# Recognition of a sugar diacid recognition domain by a minibinder

Target sequence: MKITPELAQAIVQRAIKIINNVLNVMDEQGYIIASTDSSRLHQRHEGAILAMSERRIIEINSDMQNNMHGVKPGVNLPIFFKEKAIGVIGISGQLDEVRQYGELVRMAAEMTVEHAFELNSCS

Starting minibinder: MYVFQVRAGDDPDDRRRLRRIAREARRRPGGRVEVSADGTYTFIFRSFEDAYDFLFAVADELAPIPLEFSARSFLAAAQ

Predicted complex (target, then binder):
């Protein structure tokens, strides 16, 4: 299953209700396909590339921002569907403020993906 | 039926918060909560929108609890 731009936008629209920060959804190649900041669309996010390859939360502080392309401080978490990483959701902000919301936001994203799959499938 | 699962550690304040959150879920139309012996809370709702609305309503109370989940991982194993 791939995250379409339409699904990515639905993920962002639901996740913003949990935390009011800049939110990004990235595809398998690390490109931003949905964002609360439209100026970020289609940019490549190095934190997402790491989250996909390492299959874990990637935390970016201010020092790391200076050494990575296309990133802001925050957290980036792989979105899983049937144990496969299909994309990344990112929350921009100060780590101390956003870190605690990472897993909740990932869960909300994964609930949205599961719901979309159920609507398109009966199994 | 849509579910999500959370598990708190041994902190008594976190467990008290989860018990209160569970009571709120049971007050929602069709809301149910099951608690397993290992302290895992399974929140169960009739629709995706009901489950998501509840999660949104309690997100700020859940966020500071060091939680272990994903609810769909547990449900995927049951399929």
């Amino acid at each position: 299953m791939k995250i379409t731009p339409e699904l990515a936008q639905a993920i962002v629209q639901r996740a913003i209700k949990i935390i009011n920060n800049v939110l990004n959804v990235m595809d398998e190649q690390g490109y931003i396909i949905a964002s609360t900041d439209s100026s970020r669309l289609h940019q490549r996010h190095e934190g997402a590339i790491l989250a996909m390859s390492e299959r874990r939360i990637i935390e970016i502080n201010s020092d790391m921002q200076n050494n990575m392309h296309g990133v802001k401080p925050g957290v980036n978490l792989p979105i899983f569907f049937k144990e496969k990483a299909i994309g990344v959701i990112g929350i921009s902000g100060q780590l101390d403020e956003v870190r605690q919301y990472g897993e909740l936001v990932r869960m909300a994203a994964e609930m949205t993906v599961e719901h979309a799959f159920e609507l398109n499938s009966c199994s | 039926m849509y579910v999500f699962q959370v598990r708190a550690g041994d902190d008594p304040d976190d467990r008290r918060r989860l018990r209160r959150i569970a009571r709120e879920a049971r007050r929602r139309p069709g809301g149910r909560v099951e608690v397993s012996a290992d302290g895992t809370y399974t929140f169960i709702f009739r629709s995706f929108e009901d489950a998501y609305d509840f999660l949104f309503a309690v997100a700020d109370e859940l966020a500071p609890i060091p939680l272990e989940f994903s609810a769909r991982s547990f449900l995927a194993a049951a399929q």

The target was a sugar diacid recognition domain-containing protein from Gammaproteobacteria. Its helical binding site combined the stretch around Arg14, Lys17 and Ile18 with another from Gln100 to His115, where nonpolar Leu104, Met107, Ala108 and Met111 lay among polar residues. The 79-residue binder faced it with its second helix, the following loop and its first strand.

All structures and binding effects described here came from computation rather than measurement. Each step mutated the best binder so far, called the reference.

## The second helix and its neighbours

According to the structural model, changing tyrosine 52 to arginine and phenylalanine 69 to tryptophan greatly decreased binding. Binder Tyr52 had hydrogen-bonded to the backbone of target Arg14, while binder Phe69 had rested on target Glu103, Leu104 and Met107. No reliable pose remained. Charge repulsion near Arg14 or crowding by the larger ring may have contributed.

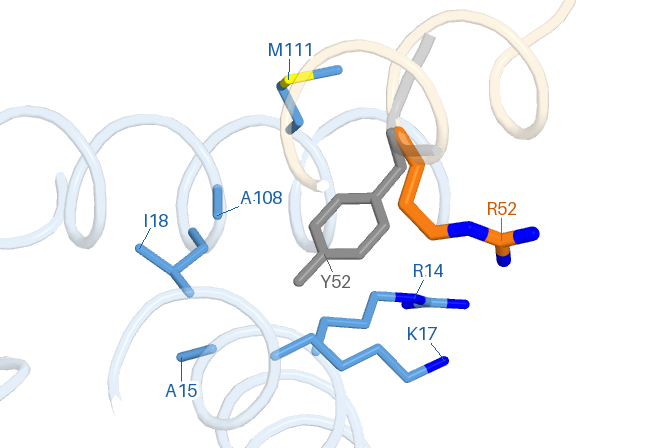
Tyrosine 52 to arginine, with the old side chain gray, the new one orange, and target residues including Arg14, Lys17 and Ile18 blue. The close-ups each come from a single predicted structure, whose polar contacts are dashed; a bond that most other predictions lack is treated as absent in the text.

Against the target, arginine 17 to alanine with alanine 63 to proline made for a much worse predicted binder, with no dependable placement. Binder Arg17, in the first helix, had no lasting target contact, whereas binder Ala63 had sat against target Gln100 and Tyr101. These contacts did not reveal which mutation mattered.

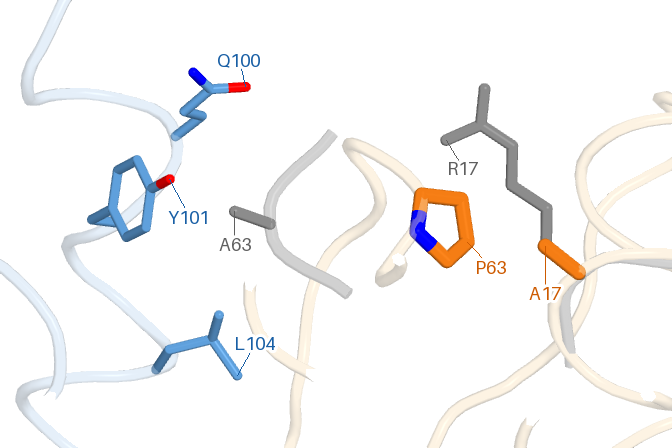
Alanine 63 to proline and arginine 17 to alanine, overlaid on the earlier pose, with target Gln100, Tyr101 and Leu104.

The predicted affinity conferred by leucine 55 to lysine and phenylalanine 56 to leucine trailed far behind that of the reference. Binder Leu55 had covered target Met107 and Ala108, and binder Phe56 had leaned on target Lys17. The variant's position was uncertain. Burying a charge against nonpolar residues was a plausible cost, though the lysine was not tested alone.

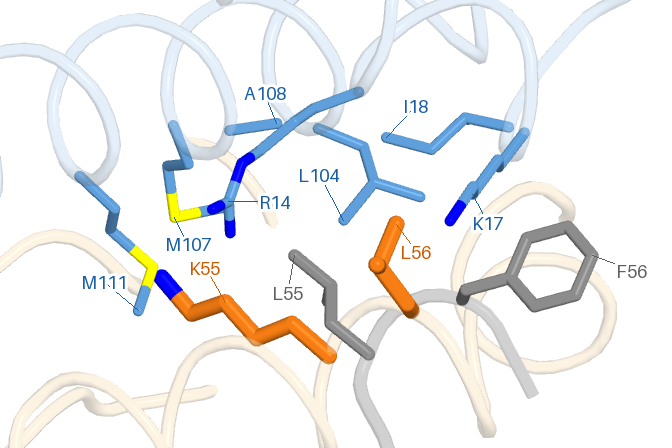
Leucine 55 to lysine and phenylalanine 56 to leucine, with target Lys17, Met107 and Ala108.

## The rim and the His115 end

Tyrosine 2 to alanine, glutamate 34 to arginine, proline 64 to aspartate and phenylalanine 74 to serine together gave a probable improvement in predicted binding. The binder's first strand lost the hydrogen bond from Tyr2 to target His115. Positions 34 and 74 made no steady contact before or after, and position 64 still only grazed target Gln100. Elsewhere, binder Tyr52 gained hydrogen bonds to target Thr112, and binder Phe48 exchanged target Arg14 and Thr112 for Glu114. No single mutation could be credited, but all four entered the reference.

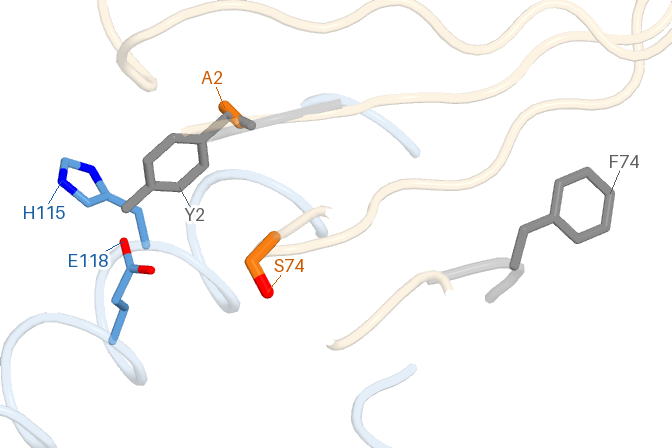
Tyrosine 2 to alanine and phenylalanine 74 to serine, with target His115 and Glu118.

Phenylalanine 48 to isoleucine, alanine 63 to methionine, alanine 71 to methionine and serine 73 to alanine seemed to diminish predicted affinity sharply. The ring of binder Phe48 had spanned target Met111, Glu114 and His115. Binder Ala63 had met target Gln100 and Tyr101, and in the loop Ala71 had met target Glu110 and Met111, with Ser73 brushing Glu114. No credible pose emerged, perhaps because the ring was lost or the methionines did not fit.

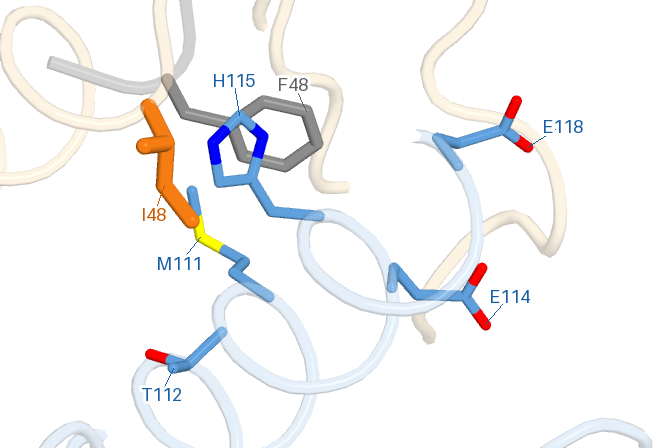
Phenylalanine 48 to isoleucine, with target Met111, Glu114 and His115.

## Packing along the helix and loop

According to the model, arginine 15 to alanine with alanine 63 to valine decreased binding. Binder position 15 had no steady target contact in either form, and Val63 met target Gln100 and Tyr101 just as alanine had. Valine suits a helix less well than alanine, but the contacts themselves offered no explanation.

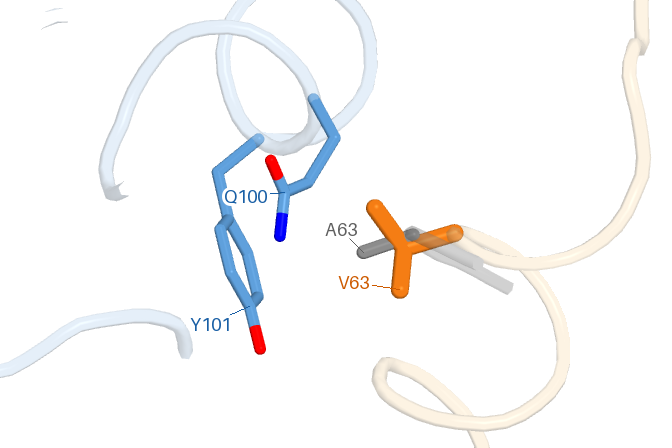
Alanine 63 to valine, with target Gln100 and Tyr101.

Phenylalanine 48 to alanine with phenylalanine 69 to arginine made for a worse predicted binder. Binder Ala48 kept target His115 but no longer reached Met111 or Glu114. Binder Arg69 left the patch of target Glu103, Leu104 and Met107 for Phe80 and Arg106, forming a salt bridge with Glu110 while approaching the like charge of Arg106. Binder Leu55 also lost target Met107. The new ion pair apparently could not repay the lost packing.

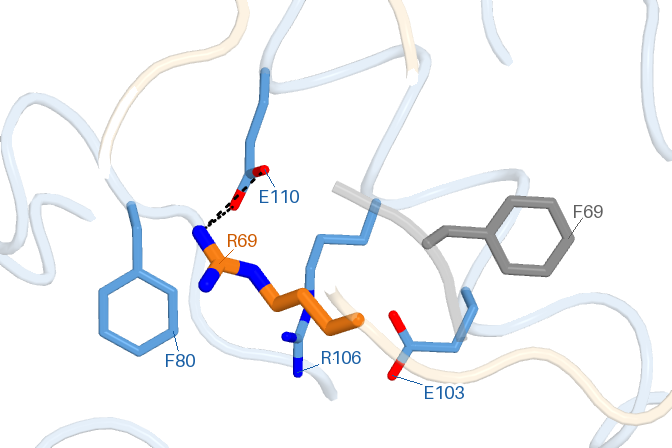
Phenylalanine 69 to arginine, with the old binder overlaid on the new pose, and target Phe80, Arg106 and Glu110.

The computed affinity conferred by phenylalanine 56 to valine and alanine 63 to proline roughly equalled that of the reference, which was retained. Binder Val56 kept target Lys17 but gave up Arg14 and Ile18, while binder Pro63 added target Leu104 to Gln100 and Tyr101. Binder Phe48 and Tyr52 shifted their contacts back toward target Arg14. Proline could evidently be accommodated here, so it could not simply be blamed for the earlier loss.

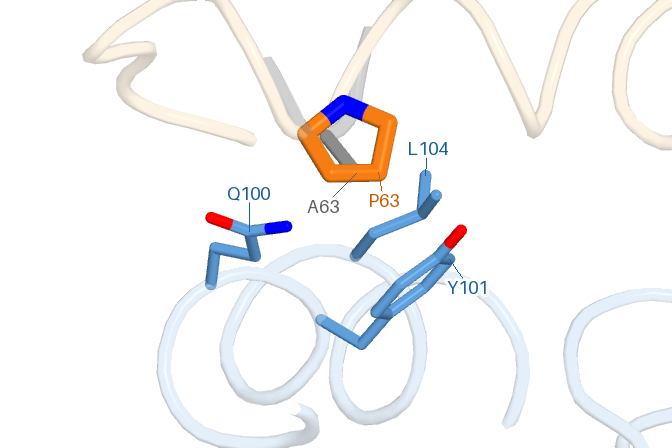
Alanine 63 to proline, with target Gln100, Tyr101 and Leu104.

Phenylalanine 56 to valine with serine 70 to arginine brought a probable improvement in modelled binding, and both were carried forward. Binder Val56 again met only target Lys17. Binder Phe48 again regained target Arg14 and Thr112 at the expense of Glu114, and binder Tyr52 recovered its bond to the Arg14 backbone. In the loop, Arg70 merely skimmed target Met107, as serine had. The contacts did not explain why this pair fared better than the preceding one.

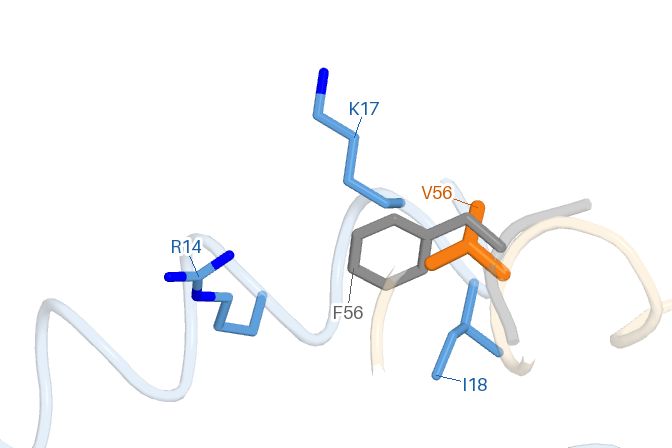
Phenylalanine 56 to valine, with target Arg14, Lys17 and Ile18.

## The nonpolar centre

Valine 3 to isoleucine, leucine 55 to histidine, leucine 62 to phenylalanine and phenylalanine 69 to aspartate seemed to diminish computed affinity severely, leaving no trustworthy pose. Binder Val3 had only brushed target Met111. Binder Leu55, however, had bridged target Ile18, Met107 and Ala108, while binder Leu62 and Phe69 had shared target Leu104. Polar groups probably suited this surface poorly, particularly an aspartate near target Glu103.

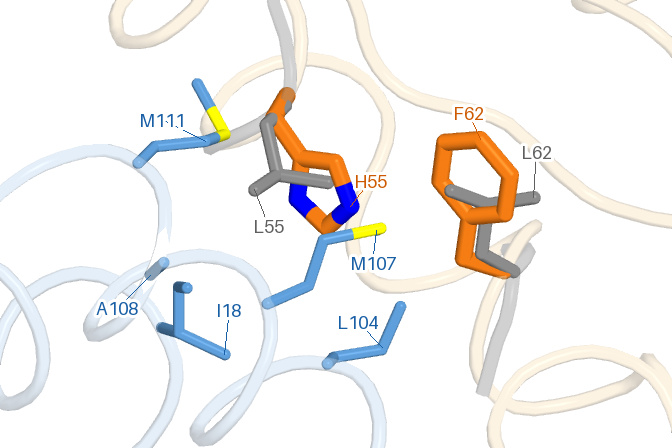
Leucine 55 to histidine and leucine 62 to phenylalanine, overlaid on the earlier pose, with target Ile18, Leu104 and Met107.

According to the model, glutamate 49 to aspartate, tyrosine 52 to alanine, leucine 55 to proline and alanine 59 to arginine greatly decreased binding. Binder Asp49 preserved the salt bridge to target Arg14, and binder Asp53 added another. Binder Arg59 stayed on target Ile18 and hydrogen-bonded to its backbone. Yet Ala52 lost the bond to the target's Arg14 backbone and the contact with Lys17, and Pro55 retained only target Met107. Reduced packing and a mid-helix proline likely outweighed the polar gains.

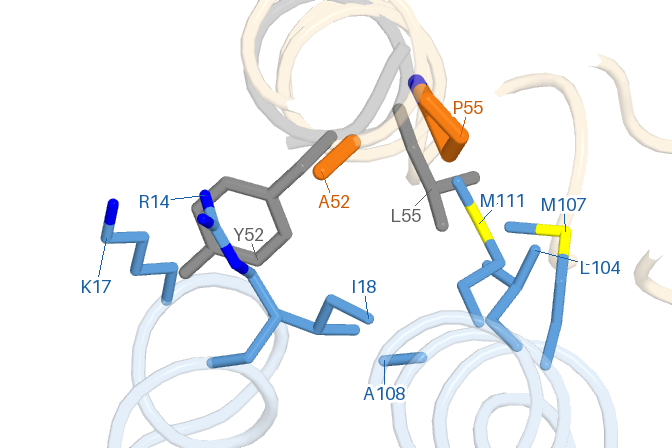
Tyrosine 52 to alanine and leucine 55 to proline, with target Arg14, Lys17, Ile18 and Met107.

Phenylalanine 4 to methionine, phenylalanine 48 to arginine, leucine 62 to valine and aspartate 64 to isoleucine made for a far worse predicted binder, in a different pose. Binder Met4 moved from target Met107 and Met111 to Leu104, Val62 moved from target Leu104 to Tyr101, and Ile64 lost its light touch on target Gln100. Binder Arg48 paired with target Glu114 and met Met107 and Met111, but left Arg14, Thr112 and His115. The original side chains may have held the helices in register.

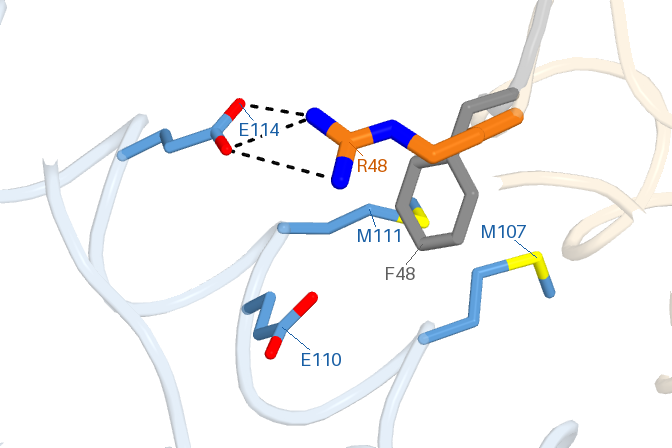
Phenylalanine 48 to arginine, with the old binder overlaid on the new pose, and target Met107, Met111 and Glu114.

## Around Arg14 and Ile18

The modelled affinity conferred by tyrosine 52 to glutamine, alanine 59 to aspartate, alanine 63 to proline and alanine 71 to serine fell far below that of the reference. The binder could not be placed with confidence. Its Tyr52 had lain against target Arg14 and Lys17, Ala59 against Ile18, Ala63 against Gln100 and Tyr101, and Ala71 against Glu110. Losing the ring and setting a charge beside Ile18 were both plausible causes.

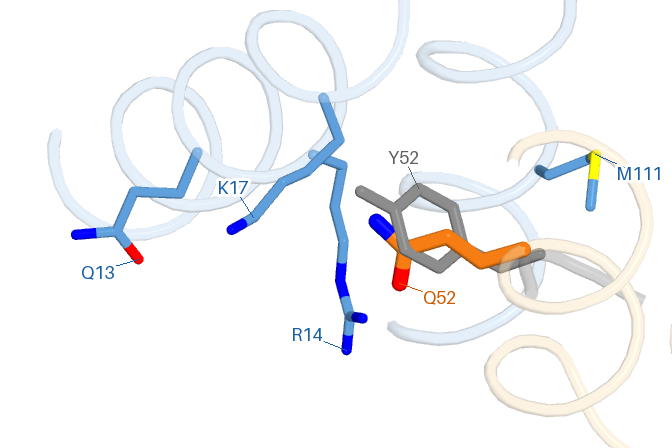
Tyrosine 52 to glutamine, overlaid on the earlier pose, with target Gln13, Arg14 and Lys17.

Glutamate 49 to methionine with alanine 59 to glutamate produced a probable large impairment of predicted binding, and no settled pose. Methionine could not reproduce the salt bridge from binder Glu49 to target Arg14, and glutamate put a charge where alanine had touched target Ile18. Either could have been responsible.

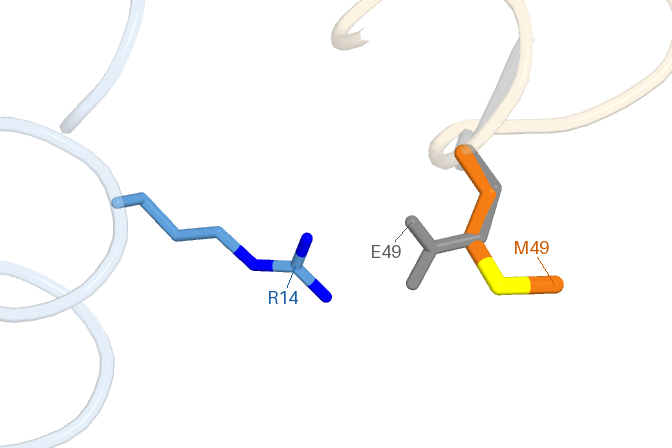
Glutamate 49 to methionine, overlaid on the earlier pose, with target Arg14.

Valine 6 to serine with glutamate 49 to lysine seemed to diminish modelled affinity greatly, again without a reliable pose. Binder Val6, in the first strand, had offered target Met107 a nonpolar surface. Lysine reversed the charge facing target Arg14, presumably turning attraction into repulsion, although the two effects could not be separated.

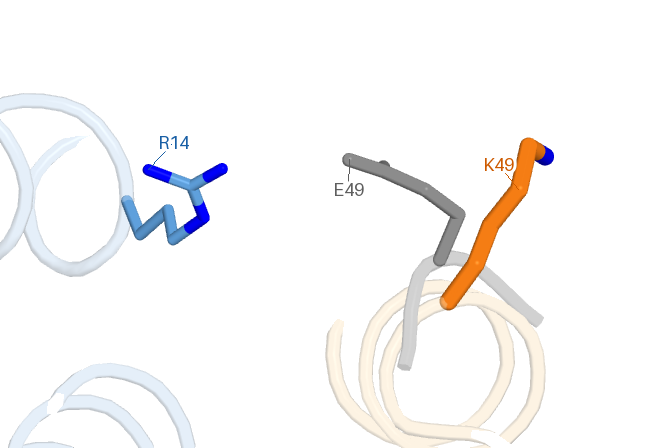
Glutamate 49 to lysine, with target Arg14.

## The loop beside Glu110

According to the structural model, alanine 71 to proline increased binding, and the mutation was kept. Binder Ala71 had touched target Glu110. Proline made no steady target contact, but its neighbour Arg72 now lay against Glu110. Because proline restricts backbone rotation, it may have helped by holding the loop in a suitable shape.

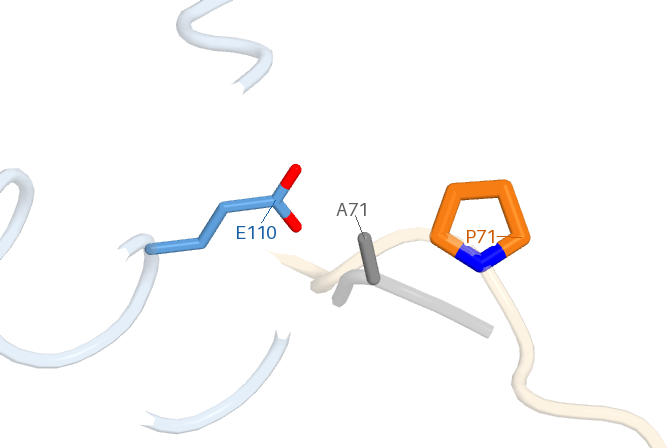
Alanine 71 to proline, with target Glu110.

## The interface as a whole

This last reference was the best design overall, predicted to bind far better than the start through a confidently modelled interface. It carried Ala2, Arg34, Val56, Asp64, Arg70, Pro71 and Ser74.

Final minibinder: MAVFQVRAGDDPDDRRRLRRIAREARRRPGGRVRVSADGTYTFIFRSFEDAYDFLVAVADELADIPLEFRPRSSLAAAQ

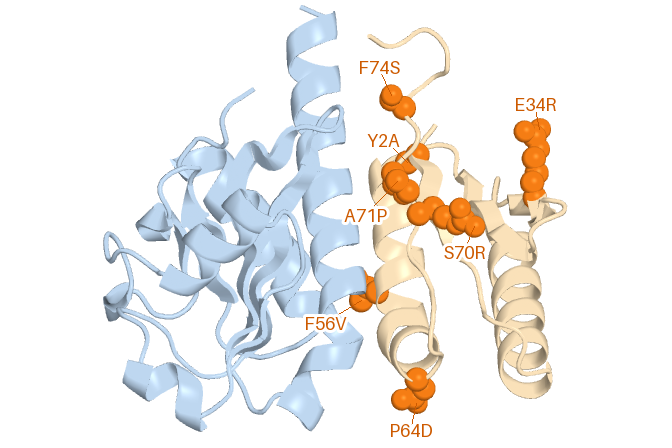
The final complex, with the target pale blue, the binder pale orange, and side chains that differ from the start as orange spheres.

The predictions favored nonpolar cover for target Ile18, Leu104, Met107, Ala108 and Met111, supplied by binder Phe4, Leu55, Leu62 and Phe69. Near target Arg14 they favored an aromatic ring at binder position 48, an acid at 49, and a tyrosine at 52 to bond to the target backbone. Small side chains suited positions 59 and 63, and valine sufficed at 56. At the edges, binder Asp60 bonded to target Tyr101, and Arg72, following the favored Pro71, paired with target Glu114.

Most mutations came in groups, so the cautions rest on inference. The predictions argued against charged or polar side chains at 55, 59 and 69, proline at 55, losing the acid at 49, and trading the rings at 48 and 52 for smaller or charged groups, even when a new salt bridge resulted.